A phenylalanine on one strand of the target, a ChrR-like cupin domain-containing protein from Pseudomonadota, offers an aromatic ring to a binder amid several charged side chains. The binder is a helical minibinder of 92 residues. All structures here are computed, and each effect on binding is a call based on how a predicted interface is rated, with nothing measured.

Target sequence: MSAGITTTPAGDLLANIHELEWLDVGGGTQFKILRLCEKTGQWALYVHMAPGARFQAHRHEGTGQFFIMSGELIYDVGTAAQGTYGFEPIFAEHRDAHCVVETEMLFLGEGAVTYFTPEGDIDYVFNAMTLKAAQAGDGQLDIGPEG

Starting design: SDPADIDEAVDHLFEAVGEESFDTIAQDRLVTRVKGHKEAQEGVNALSEGLRDASEDREASREKVEEALQALEEFAEENGDDELLEILRELF

A model of the two together, with the target as the first chain:
């Protein structure tokens, strides 16, 4: 039983972010893992972005949903200020998702997020399995721009 | 594969994307499988672009998706990659 997470055999889940630890994922971003389901490919994160944090270029191979709790996310769709719900359709591709001020959001994803090198090759495939491995200390996530 | 089978696969893919019933587990396996194989990666990128851009030009997007599926299938057959062929069948 993990601290901060309560589950039932039927699959109900409560995850208290104040009792969870940050996982550093590069680029100025940290995650708290709320839920991982390898079978459905669903994953849920609480996300912190330090001022100036930036994501590497990526494509969503499933849908994404988010809600901005504080700060604002800046990306090619526009600026998502505090209180904004965002939906990312399958195959949405973003190159310049970042923040200027400290930003926190709930992010609900499914399937993979493919991260690309500057040359356009697949650099990293992010999914529920890579999150599980990183949580267990069996791998490092790095979704920030190469520098 | 038979051109009629590919045409049906293309129809199913566009319908699945439009109804949000697309097999994202199979898609995850696809991108994971083609990582490191440049020709196959180009096929997956074209497939994704075609499915994404359908509302802008449906005929062009349909042709792109069809060509991408053919290229991926040929790549898998030429390399004897039965796992990739299985993944492609799961998408359809």
């Amino acid at each position: 039983m993990s601290a901060g997470i309560t589950t039932t055999p039927a699959g109900d889940l409560l995850a208290n972010i104040h009792e969870l630890e940050w996982l550093d994922v590069g680029g100025g971003t940290q995650f708290k893992i709320l839920r991982l389901c390898e079978k459905t490919g669903q994953w849920a994160l609480y996300v912190h972005m330090a001022p100036g944090a930036r994501f590497q270029a990526h494509r969503h191979e499933g849908t994404g949903q988010f809600f901005i709790m504080s700060g604002e996310l800046i990306y090619d769709v526009g600026t998502a200020a505090q209180g904004t719900y965002g939906f990312e359709p399958i195959f949405a591709e973003h190159r310049d998702a970042h923040c200027v001020v400290e930003t926190e959001m709930l992010f609900l994803g499914e399937g993979a997020v493919t991260y690309f090198t500057p040359e356009g090759d697949i650099d990293y495939v992010f999914n529920a399995m890579t999150l599980k491995a990183a949580q267990a200390g069996d791998g490092q996530l790095d979704i920030g721009p190469e520098g | 594969s038979d051109p009629a089978d590919i045409d049906e696969a293309v129809d199913h893919l566009f319908e699945a994307v439009g109804e949000e019933s697309f097999d994202t587990i199979a898609q995850d396996r696809l991108v994971t499988r083609v990582k490191g194989h440049k020709e196959a990666q180009e096929g997956v990128n074209a497939l994704s672009e075609g499915l994404r851009d359908a509302s802008e030009d449906r005929e062009a997007s349909r042709e792109k998706v069809e060509e991408a599926l053919q290229a991926l299938e040929e790549f898998a057959e030429e390399n004897g990659d039965d796992e990739l062929l299985e993944i492609l069948r799961e998408l359809f």

That ring is target Phe91, and the binder meets it with Phe22, Gln27, Ser48, Leu51 and Arg52. The binder's second helix also runs past target Glu61, Val125 and Asn127, while its third reaches target Arg59, Glu93, Asp121 and Ile122. Mutations are always in the binder, and each mutant is made from, and compared with, the best design so far, called the working design.

The first mutant is p.Val31Asn + p.Arg52Leu. Val31, in the second helix, packs on target Glu61 and Val125. Arg52, in the third, lies against target Phe91, hydrogen-bonds to its backbone and forms a salt bridge with target Glu93. With this pair, the predicted hold on the target loosens sharply, and no reliable pose emerges. Leucine cannot make arginine's polar bonds, and asparagine is a poor substitute for a nonpolar packing group, so either could be responsible.

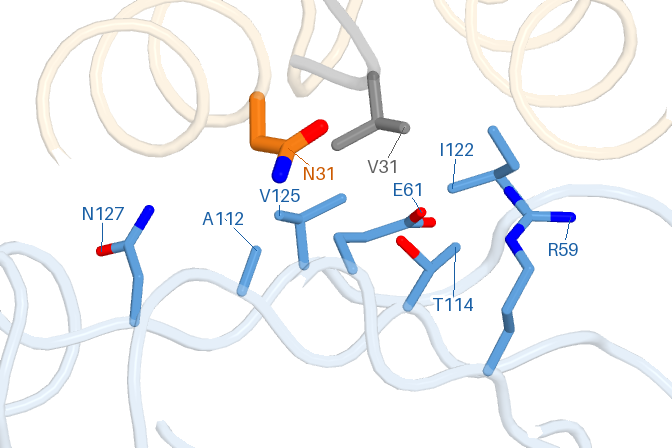
Close-up of p.Val31Asn near target Glu61 and Val125, with the old side chain gray, the new one orange and target residues blue. The close-ups each come from a single predicted structure, whose polar contacts are dashed; a bond that most other predictions lack is treated as absent in the text.

In p.Val17Ala + p.Ile25Leu, the first-helix Val17 grazes target Ile90 and Phe91, and the second-helix Ile25 rests on target Thr40. Relative to the working design, this is predicted to be a poorer binder. Leu25 still meets Thr40, but Ala17 has no consistent contact. Shortening the valine may remove useful nonpolar cover, though the leucine's different shape could also matter.

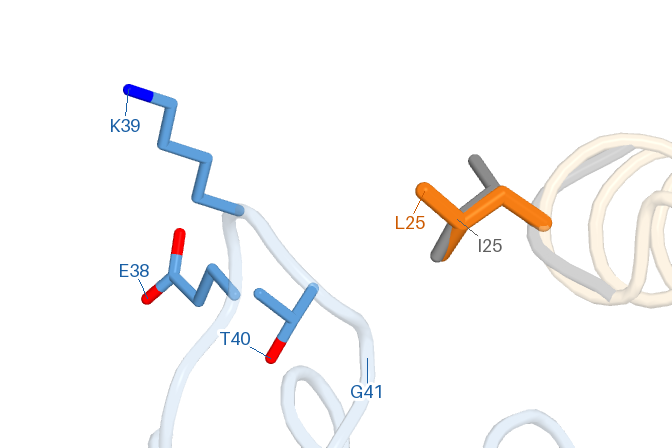
The p.Ile25Leu mutation beside target Glu38, Lys39, Thr40 and Gly41.

The mutant p.Asp28Ser + p.Gln41Glu alters two polar contacts. Asp28, in the second helix, packs on target Ala112 and Asn127 and hydrogen-bonds to the latter. Gln41, in the third, packs on target Ile122 and bonds to its backbone. The mutant shows essentially unchanged predicted binding and is not kept. Ser28 retains the Asn127 bond and touches target Gly111 and Ala112, while Glu41 retains the Ile122 contacts despite bringing a like charge near target Asp121. Preserving the hydrogen bonds may be enough.

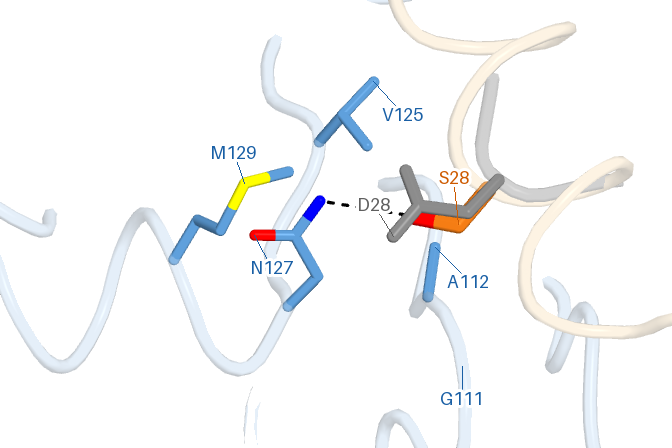
The p.Asp28Ser mutation with target Gly111, Ala112 and Asn127.

Next is p.Val17Ser + p.Glu20Tyr + p.Lys35Arg. Val17 sits at the edge of target Ile90 and Phe91, the loop residue Glu20 brushes target Phe87, and Lys35, in another loop, packs on target Ile122 and bonds to the backbone of target Asp123. The modelled hold loosens greatly. Arg35 reproduces the lysine's contacts, Ser17 only skims Phe91, and Tyr20 finds no steady partner. These small shifts do not explain so large a drop, although Val17 has now been replaced in two weaker mutants.

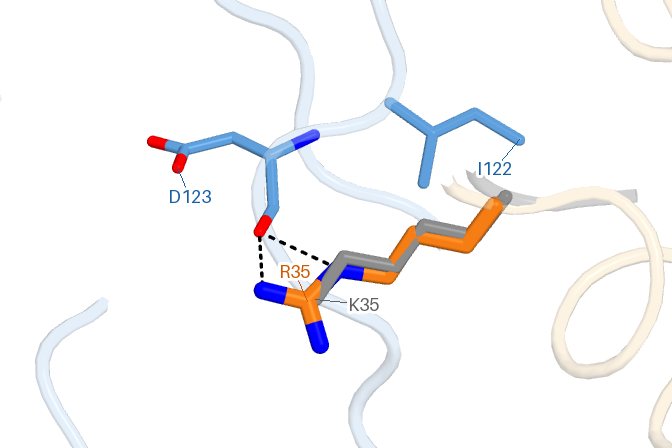
The p.Lys35Arg mutation next to target Ile122 and Asp123.

With p.Gln27Met + p.Ser48Ala, both changes border target Phe91. Gln27, in the second helix, packs on the ring and on target Glu61, to which it also hydrogen-bonds. Ser48, in the third, lies against the ring and target Arg59. The pair makes a better predicted binder and becomes the working design. Met27 and Ala48 keep the same packing partners, and the Glu61 hydrogen bond is gone. Nonpolar groups probably suit the ring's surroundings, and both residues favor helices, but their contributions cannot be separated.

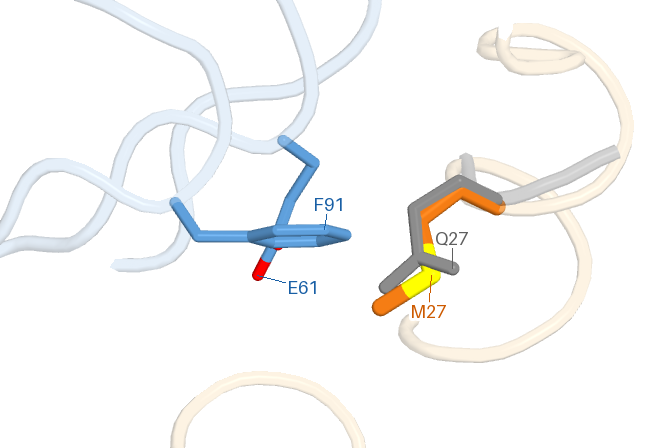
The p.Gln27Met mutation with target Glu61 and Phe91.

The mutant p.Asp28Phe + p.Leu51Trp puts aromatic rings in place of Asp28, which bonds to target Asn127, and the third-helix Leu51, which packs on target Phe91. It shows greatly reduced predicted binding. Phe28 spreads over target Ala112, Val125, Asn127 and Met129 without the hydrogen bond, and Trp51 stays on Phe91. Elsewhere, binder Thr24 leaves target Gly62 and binder Glu49 moves away from target Glu93, suggesting that the added bulk shifts the helices.

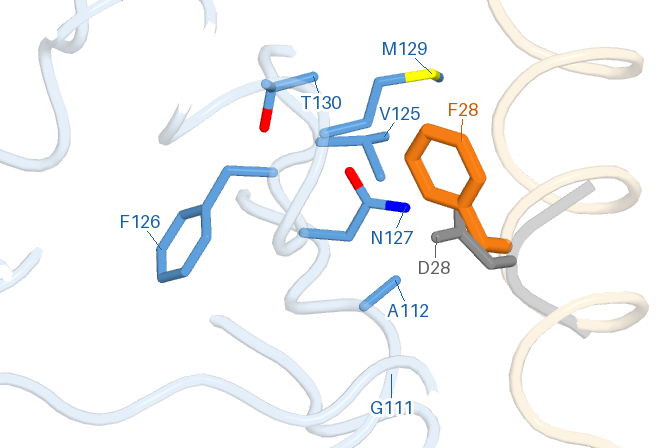
The p.Asp28Phe mutation among target Ala112, Val125, Asn127 and Met129.

In p.Asp28Glu + p.Ala48Lys, the acid that bonds to target Asn127 grows longer, and the methyl group against target Arg59 and Phe91 becomes a long, basic chain. The computed hold loosens sharply, leaving no trustworthy pose. Lysine may crowd the ring and repel Arg59, while glutamate may overshoot the position needed for the Asn127 bond.

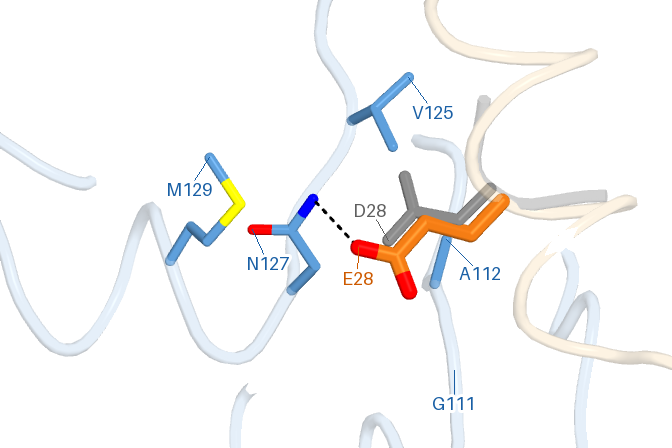
The p.Asp28Glu mutation near target Ala112, Val125 and Asn127.

The mutant p.Phe22His + p.Val31Ser + p.Val44Ala changes three nonpolar residues. The loop residue Phe22 packs on target Ile90 and Phe91, Val31 on target Glu61 and Val125, and the third-helix Val44 lightly touches target Arg59. This is predicted to be a far poorer binder than the working design, and it cannot be placed with confidence. Loss of hydrophobic surface is a plausible cause. As in the first mutant, a polar residue at position 31 accompanies the lost pose.

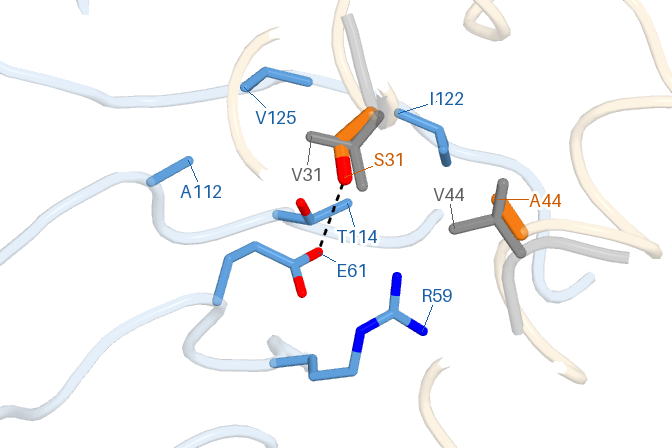
The p.Val31Ser and p.Val44Ala mutations with target Arg59, Glu61 and Val125.

In p.Gly18Glu + p.Asn45Arg + p.Ser55Glu, the third-helix Asn45 hydrogen-bonds to target Arg59, while Gly18 in the first helix and Ser55 in the third have no steady target contact. The mutant shows improved predicted binding, and all three mutations enter the working design. Arg45 forms a salt bridge with target Glu93 and packs on target Phe116, which may outweigh its closeness to the positive target Arg59 and Arg95. Neither glutamate engages the target, but they could help by stabilizing their helices, so the gain cannot be assigned to arginine alone.

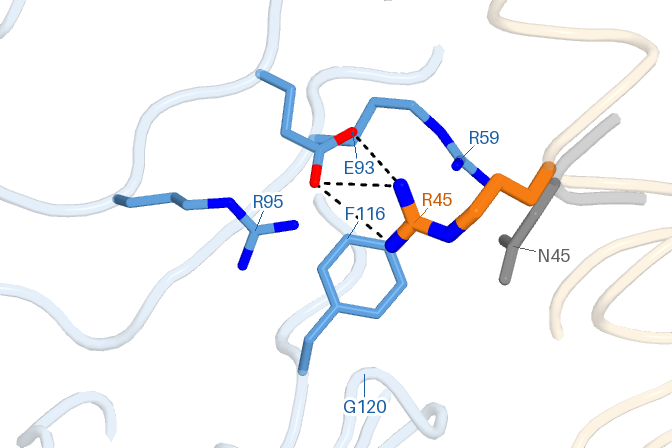
The p.Asn45Arg mutation among target Arg59, Glu93, Arg95 and Phe116.

The mutant p.Ala48Arg + p.Leu51Pro + p.Arg52Lys changes three third-helix residues that lie on target Phe91, with Ala48 also meeting target Arg59 and Arg52 pairing with target Glu93. The predicted hold loosens greatly, and no dependable pose is found. Proline is likely to disrupt the helix, and Arg48 would put bulk and positive charge beside Arg59. These changes obscure whether lysine could serve at position 52.

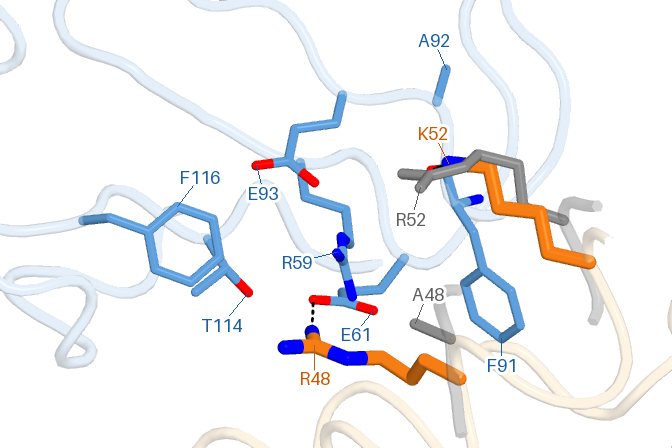
The p.Ala48Arg and p.Arg52Lys mutations near target Arg59, Phe91 and Glu93.

For p.Thr24Val + p.Ile25Val, the second-helix Thr24 packs on target Gly62 and Glu110, and Ile25 now only skirts the target stretch from Glu38 to Gly41. The result is predicted to be a roughly equivalent binder, and the working design stands. Val24 keeps the threonine's partners and adds target Gly111, while Val25 rests on target Thr40. Valine closely matches threonine in shape, so the hydroxyl appears dispensable.

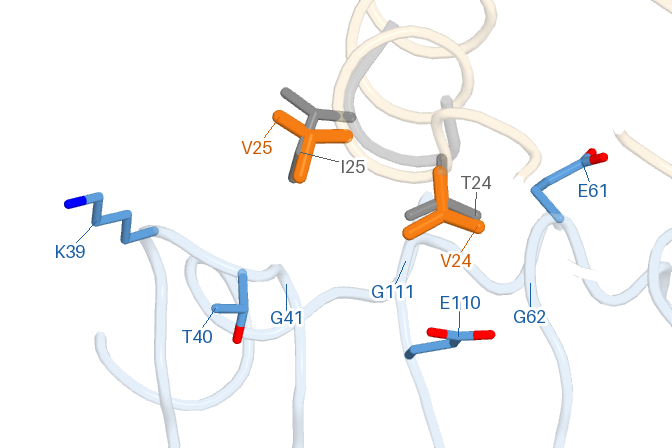
The p.Thr24Val and p.Ile25Val mutations with target Thr40, Gly62, Glu110 and Gly111.

In p.Asp28Ser + p.Gln41Leu + p.Val44Ala, Asp28 bonds to target Asn127, Gln41 bonds to the backbone of target Ile122, and Val44 grazes target Arg59. The mutant shows much weaker computed binding. Ser28 keeps its bond and Ala44 still grazes Arg59, whereas Leu41 packs on target Asp121 and Ile122 with no hydrogen bond. Since serine is tolerated alongside Glu41, which keeps that backbone bond, its loss is a likely cause, though Ala44 may contribute.

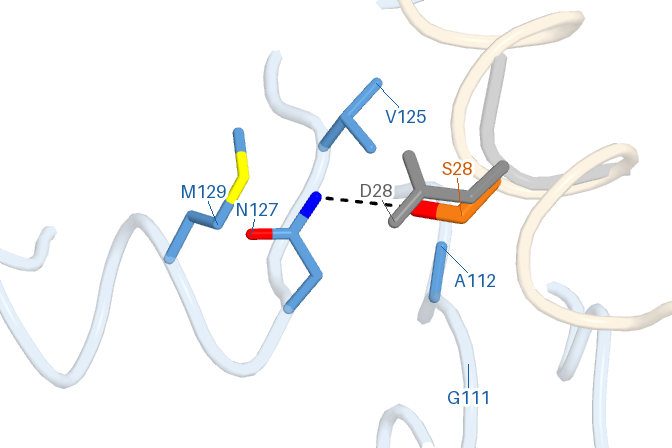
The p.Asp28Ser mutation beside target Gly111, Ala112 and Asn127.

The mutant p.Asp28Ser + p.Glu49Asp pairs the same change at the partner of target Asn127 with a shortening of Glu49, a third-helix acid close to target Glu93. The predicted hold is about the same, and neither mutation is kept. Ser28 bonds to Asn127, and Asp49 leaves the like-charge pairing unresolved. Binder Arg52 regains its bond to the target Phe91 backbone as binder Arg45 slips off target Phe116, changes that may offset each other.

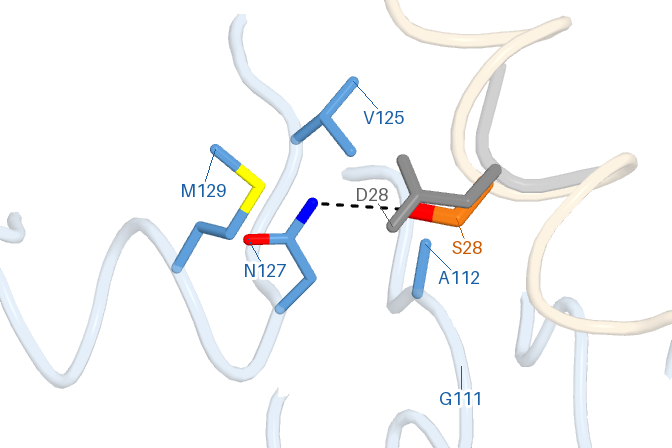
The p.Asp28Ser mutation with target Ala112, Val125 and Asn127.

In p.Asp28Ser + p.Arg33His, Asp28 again starts out against target Ala112 and Asn127, while Arg33 in the second helix has no regular target partner. Relative to the working design, this is an equivalent binder by prediction and is set aside. His33 also stays clear of the target, and Ser28 keeps the Asn127 bond, suggesting that position 28 does not need a negative charge.

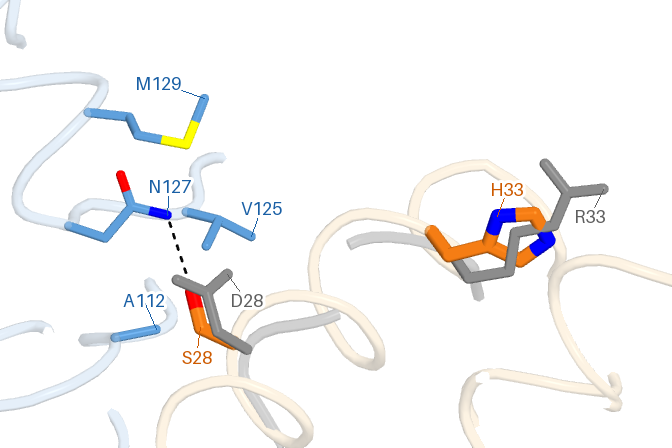
The p.Asp28Ser and p.Arg33His mutations, with target Ala112, Asn127 and Met129 drawn.

The mutant p.Asp2Pro + p.Thr24Val + p.Asp28Ser changes Asp2, a loop residue with no steady target contact, along with Thr24 on target Gly62 and Glu110 and Asp28 on target Ala112 and Asn127. It shows little change in modelled binding and is not carried forward. Pro2 remains out of contact, Val24 packs on target Glu110 and Gly111, and Ser28 bonds to Asn127. These compact replacements seem to remain acceptable together.

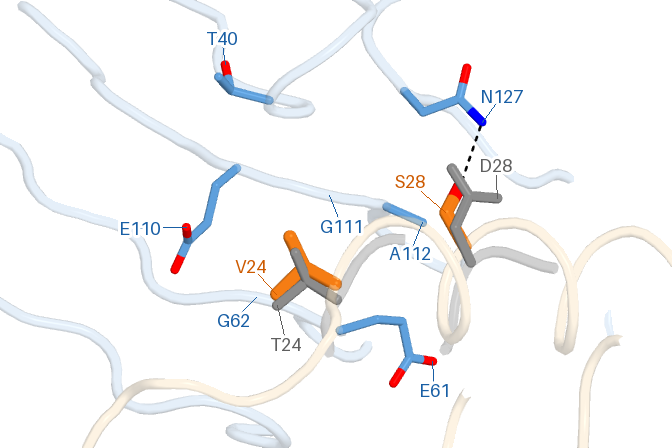
The p.Thr24Val and p.Asp28Ser mutations with target Glu110, Gly111 and Asn127.

In p.Phe22Val + p.Thr24Val + p.Gln70Glu, Phe22 covers target Ile90 and Phe91, Thr24 meets target Gly62 and Glu110, and the fourth-helix Gln70 makes no lasting contact. The expected hold is essentially unchanged, so the working design stays. Val22 keeps Ile90 but no longer reaches Phe91, Val24 lies on target Glu110 and Gly111, and Glu70 remains uninvolved. A smaller nonpolar residue apparently suffices at position 22, perhaps because other binder residues still cover the ring.

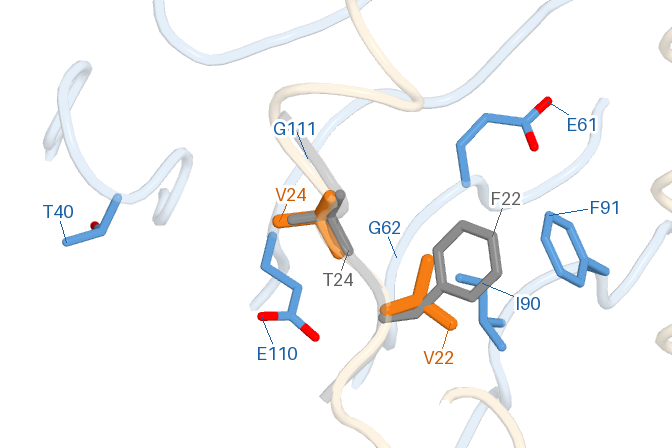
The p.Thr24Val and p.Phe22Val mutations near target Ile90, Phe91, Glu110 and Gly111.

The mutant p.Ile25Arg + p.Ala48Glu + p.Arg52Pro replaces Ile25 at the fringe of target Thr40, Ala48 against target Arg59 and Phe91, and Arg52 on target Phe91 and Glu93. It is predicted to be a much poorer binder. Arg25 packs on Thr40, and Glu48 gains a salt bridge to Arg59 but approaches the like charge of target Glu61. Pro52 touches Phe91 without the Glu93 bridge. Binder Arg45 also leaves target Phe116 and binder Glu49 draws away from Glu93, consistent with proline distorting the third helix.

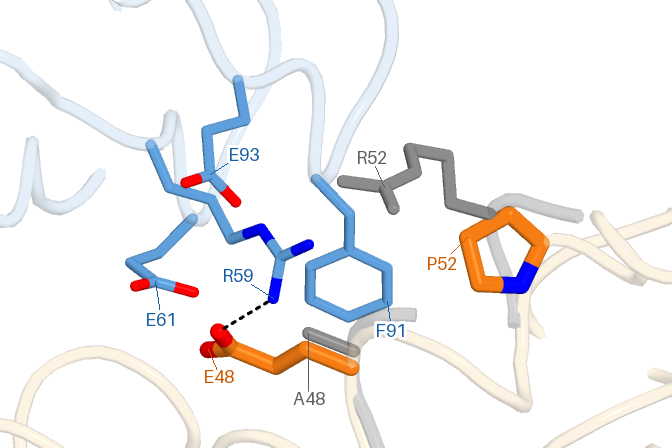
The p.Ala48Glu and p.Arg52Pro mutations with target Arg59, Glu61, Phe91 and Glu93.

In p.Thr32Ser + p.Leu51Ile + p.Arg52Pro, the second-helix Thr32 just reaches target Val125, while Leu51 and Arg52 pack on target Phe91 and Arg52 pairs with target Glu93. The mutant shows strongly reduced predicted binding. Ser32 brushes target Val125 and Asn127, and both Ile51 and Pro52 still meet the ring, but the salt bridge is gone. That loss and helix strain from proline are likely reasons, although the branched isoleucine may also fit less well.

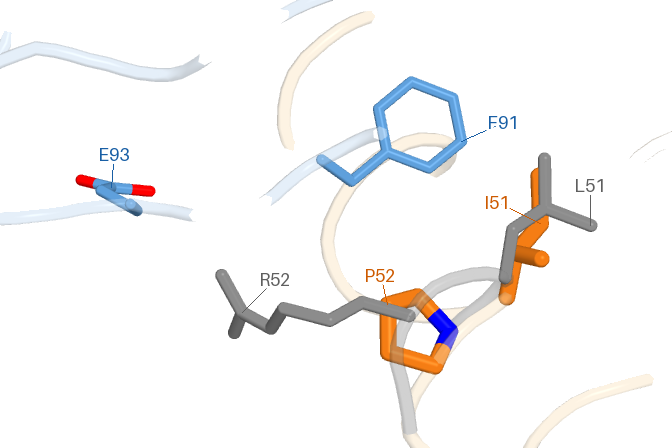
The p.Arg52Pro and p.Leu51Ile mutations beside target Phe91 and Glu93.

The mutant p.Asp28Tyr + p.Val44Glu + p.Leu51Gln alters Asp28 at target Asn127, Val44 at the margin of target Arg59, and Leu51 on target Phe91. The predicted hold loosens sharply, with no credible pose. Tyrosine may be too large for a spot that accepts aspartate and serine, and glutamine makes the ring's cover more polar. The effect of Glu44 cannot be separated from these.

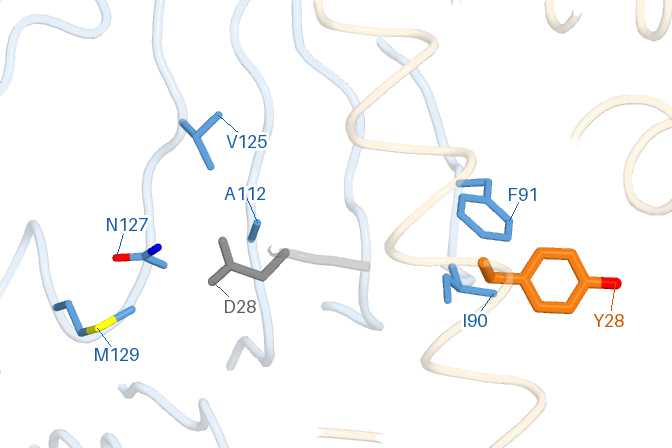
The p.Asp28Tyr mutation, with the mutant laid onto the earlier design's pose, near target Ala112, Val125, Asn127 and Met129.

The best design overall carries p.Gly18Glu + p.Gln27Met + p.Asn45Arg + p.Ser48Ala + p.Ser55Glu. It is predicted to bind far better than the starting design, and its interface is modelled with confidence.

Final design: SDPADIDEAVDHLFEAVEEESFDTIAMDRLVTRVKGHKEAQEGVRALAEGLRDAEEDREASREKVEEALQALEEFAEENGDDELLEILRELF

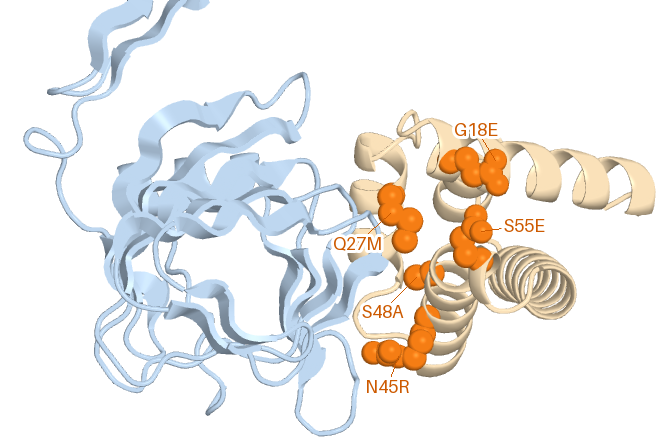
The whole final complex, with the target pale blue, the binder pale orange and side chains that differ from the start as orange spheres.

The predictions favor nonpolar cover around target Ile90 and Phe91, supplied by binder Val17, Phe22, Met27, Ala48 and Leu51, with valine also acceptable at position 22. Beside this patch, they favor binder Arg45 and Arg52 reaching target Glu93. Along the rest of the site, they favor Val31 against target Glu61 and Val125, a small hydrogen-bonding residue such as aspartate or serine at position 28 for target Asn127, and glutamine or glutamate at position 41 for the target Ile122 backbone. Binder Lys35 and Lys38 complete that edge by engaging the target Asp123 backbone and the target Asp121 side chain, respectively. Binder positions 24 and 25 accept valine.

The predictions disfavor larger residues at binder position 28, long charged ones at 48, polar ones at 31, loss of the hydrogen bond at 41, and proline in the third helix. Mutants that replace Val17, Leu51 or Arg52 also all fare worse. Because every mutant combines mutations, these preferences are inferences, but together they favor a binder with intact helices, snug nonpolar packing around target Phe91 and well-placed polar bonds on either side.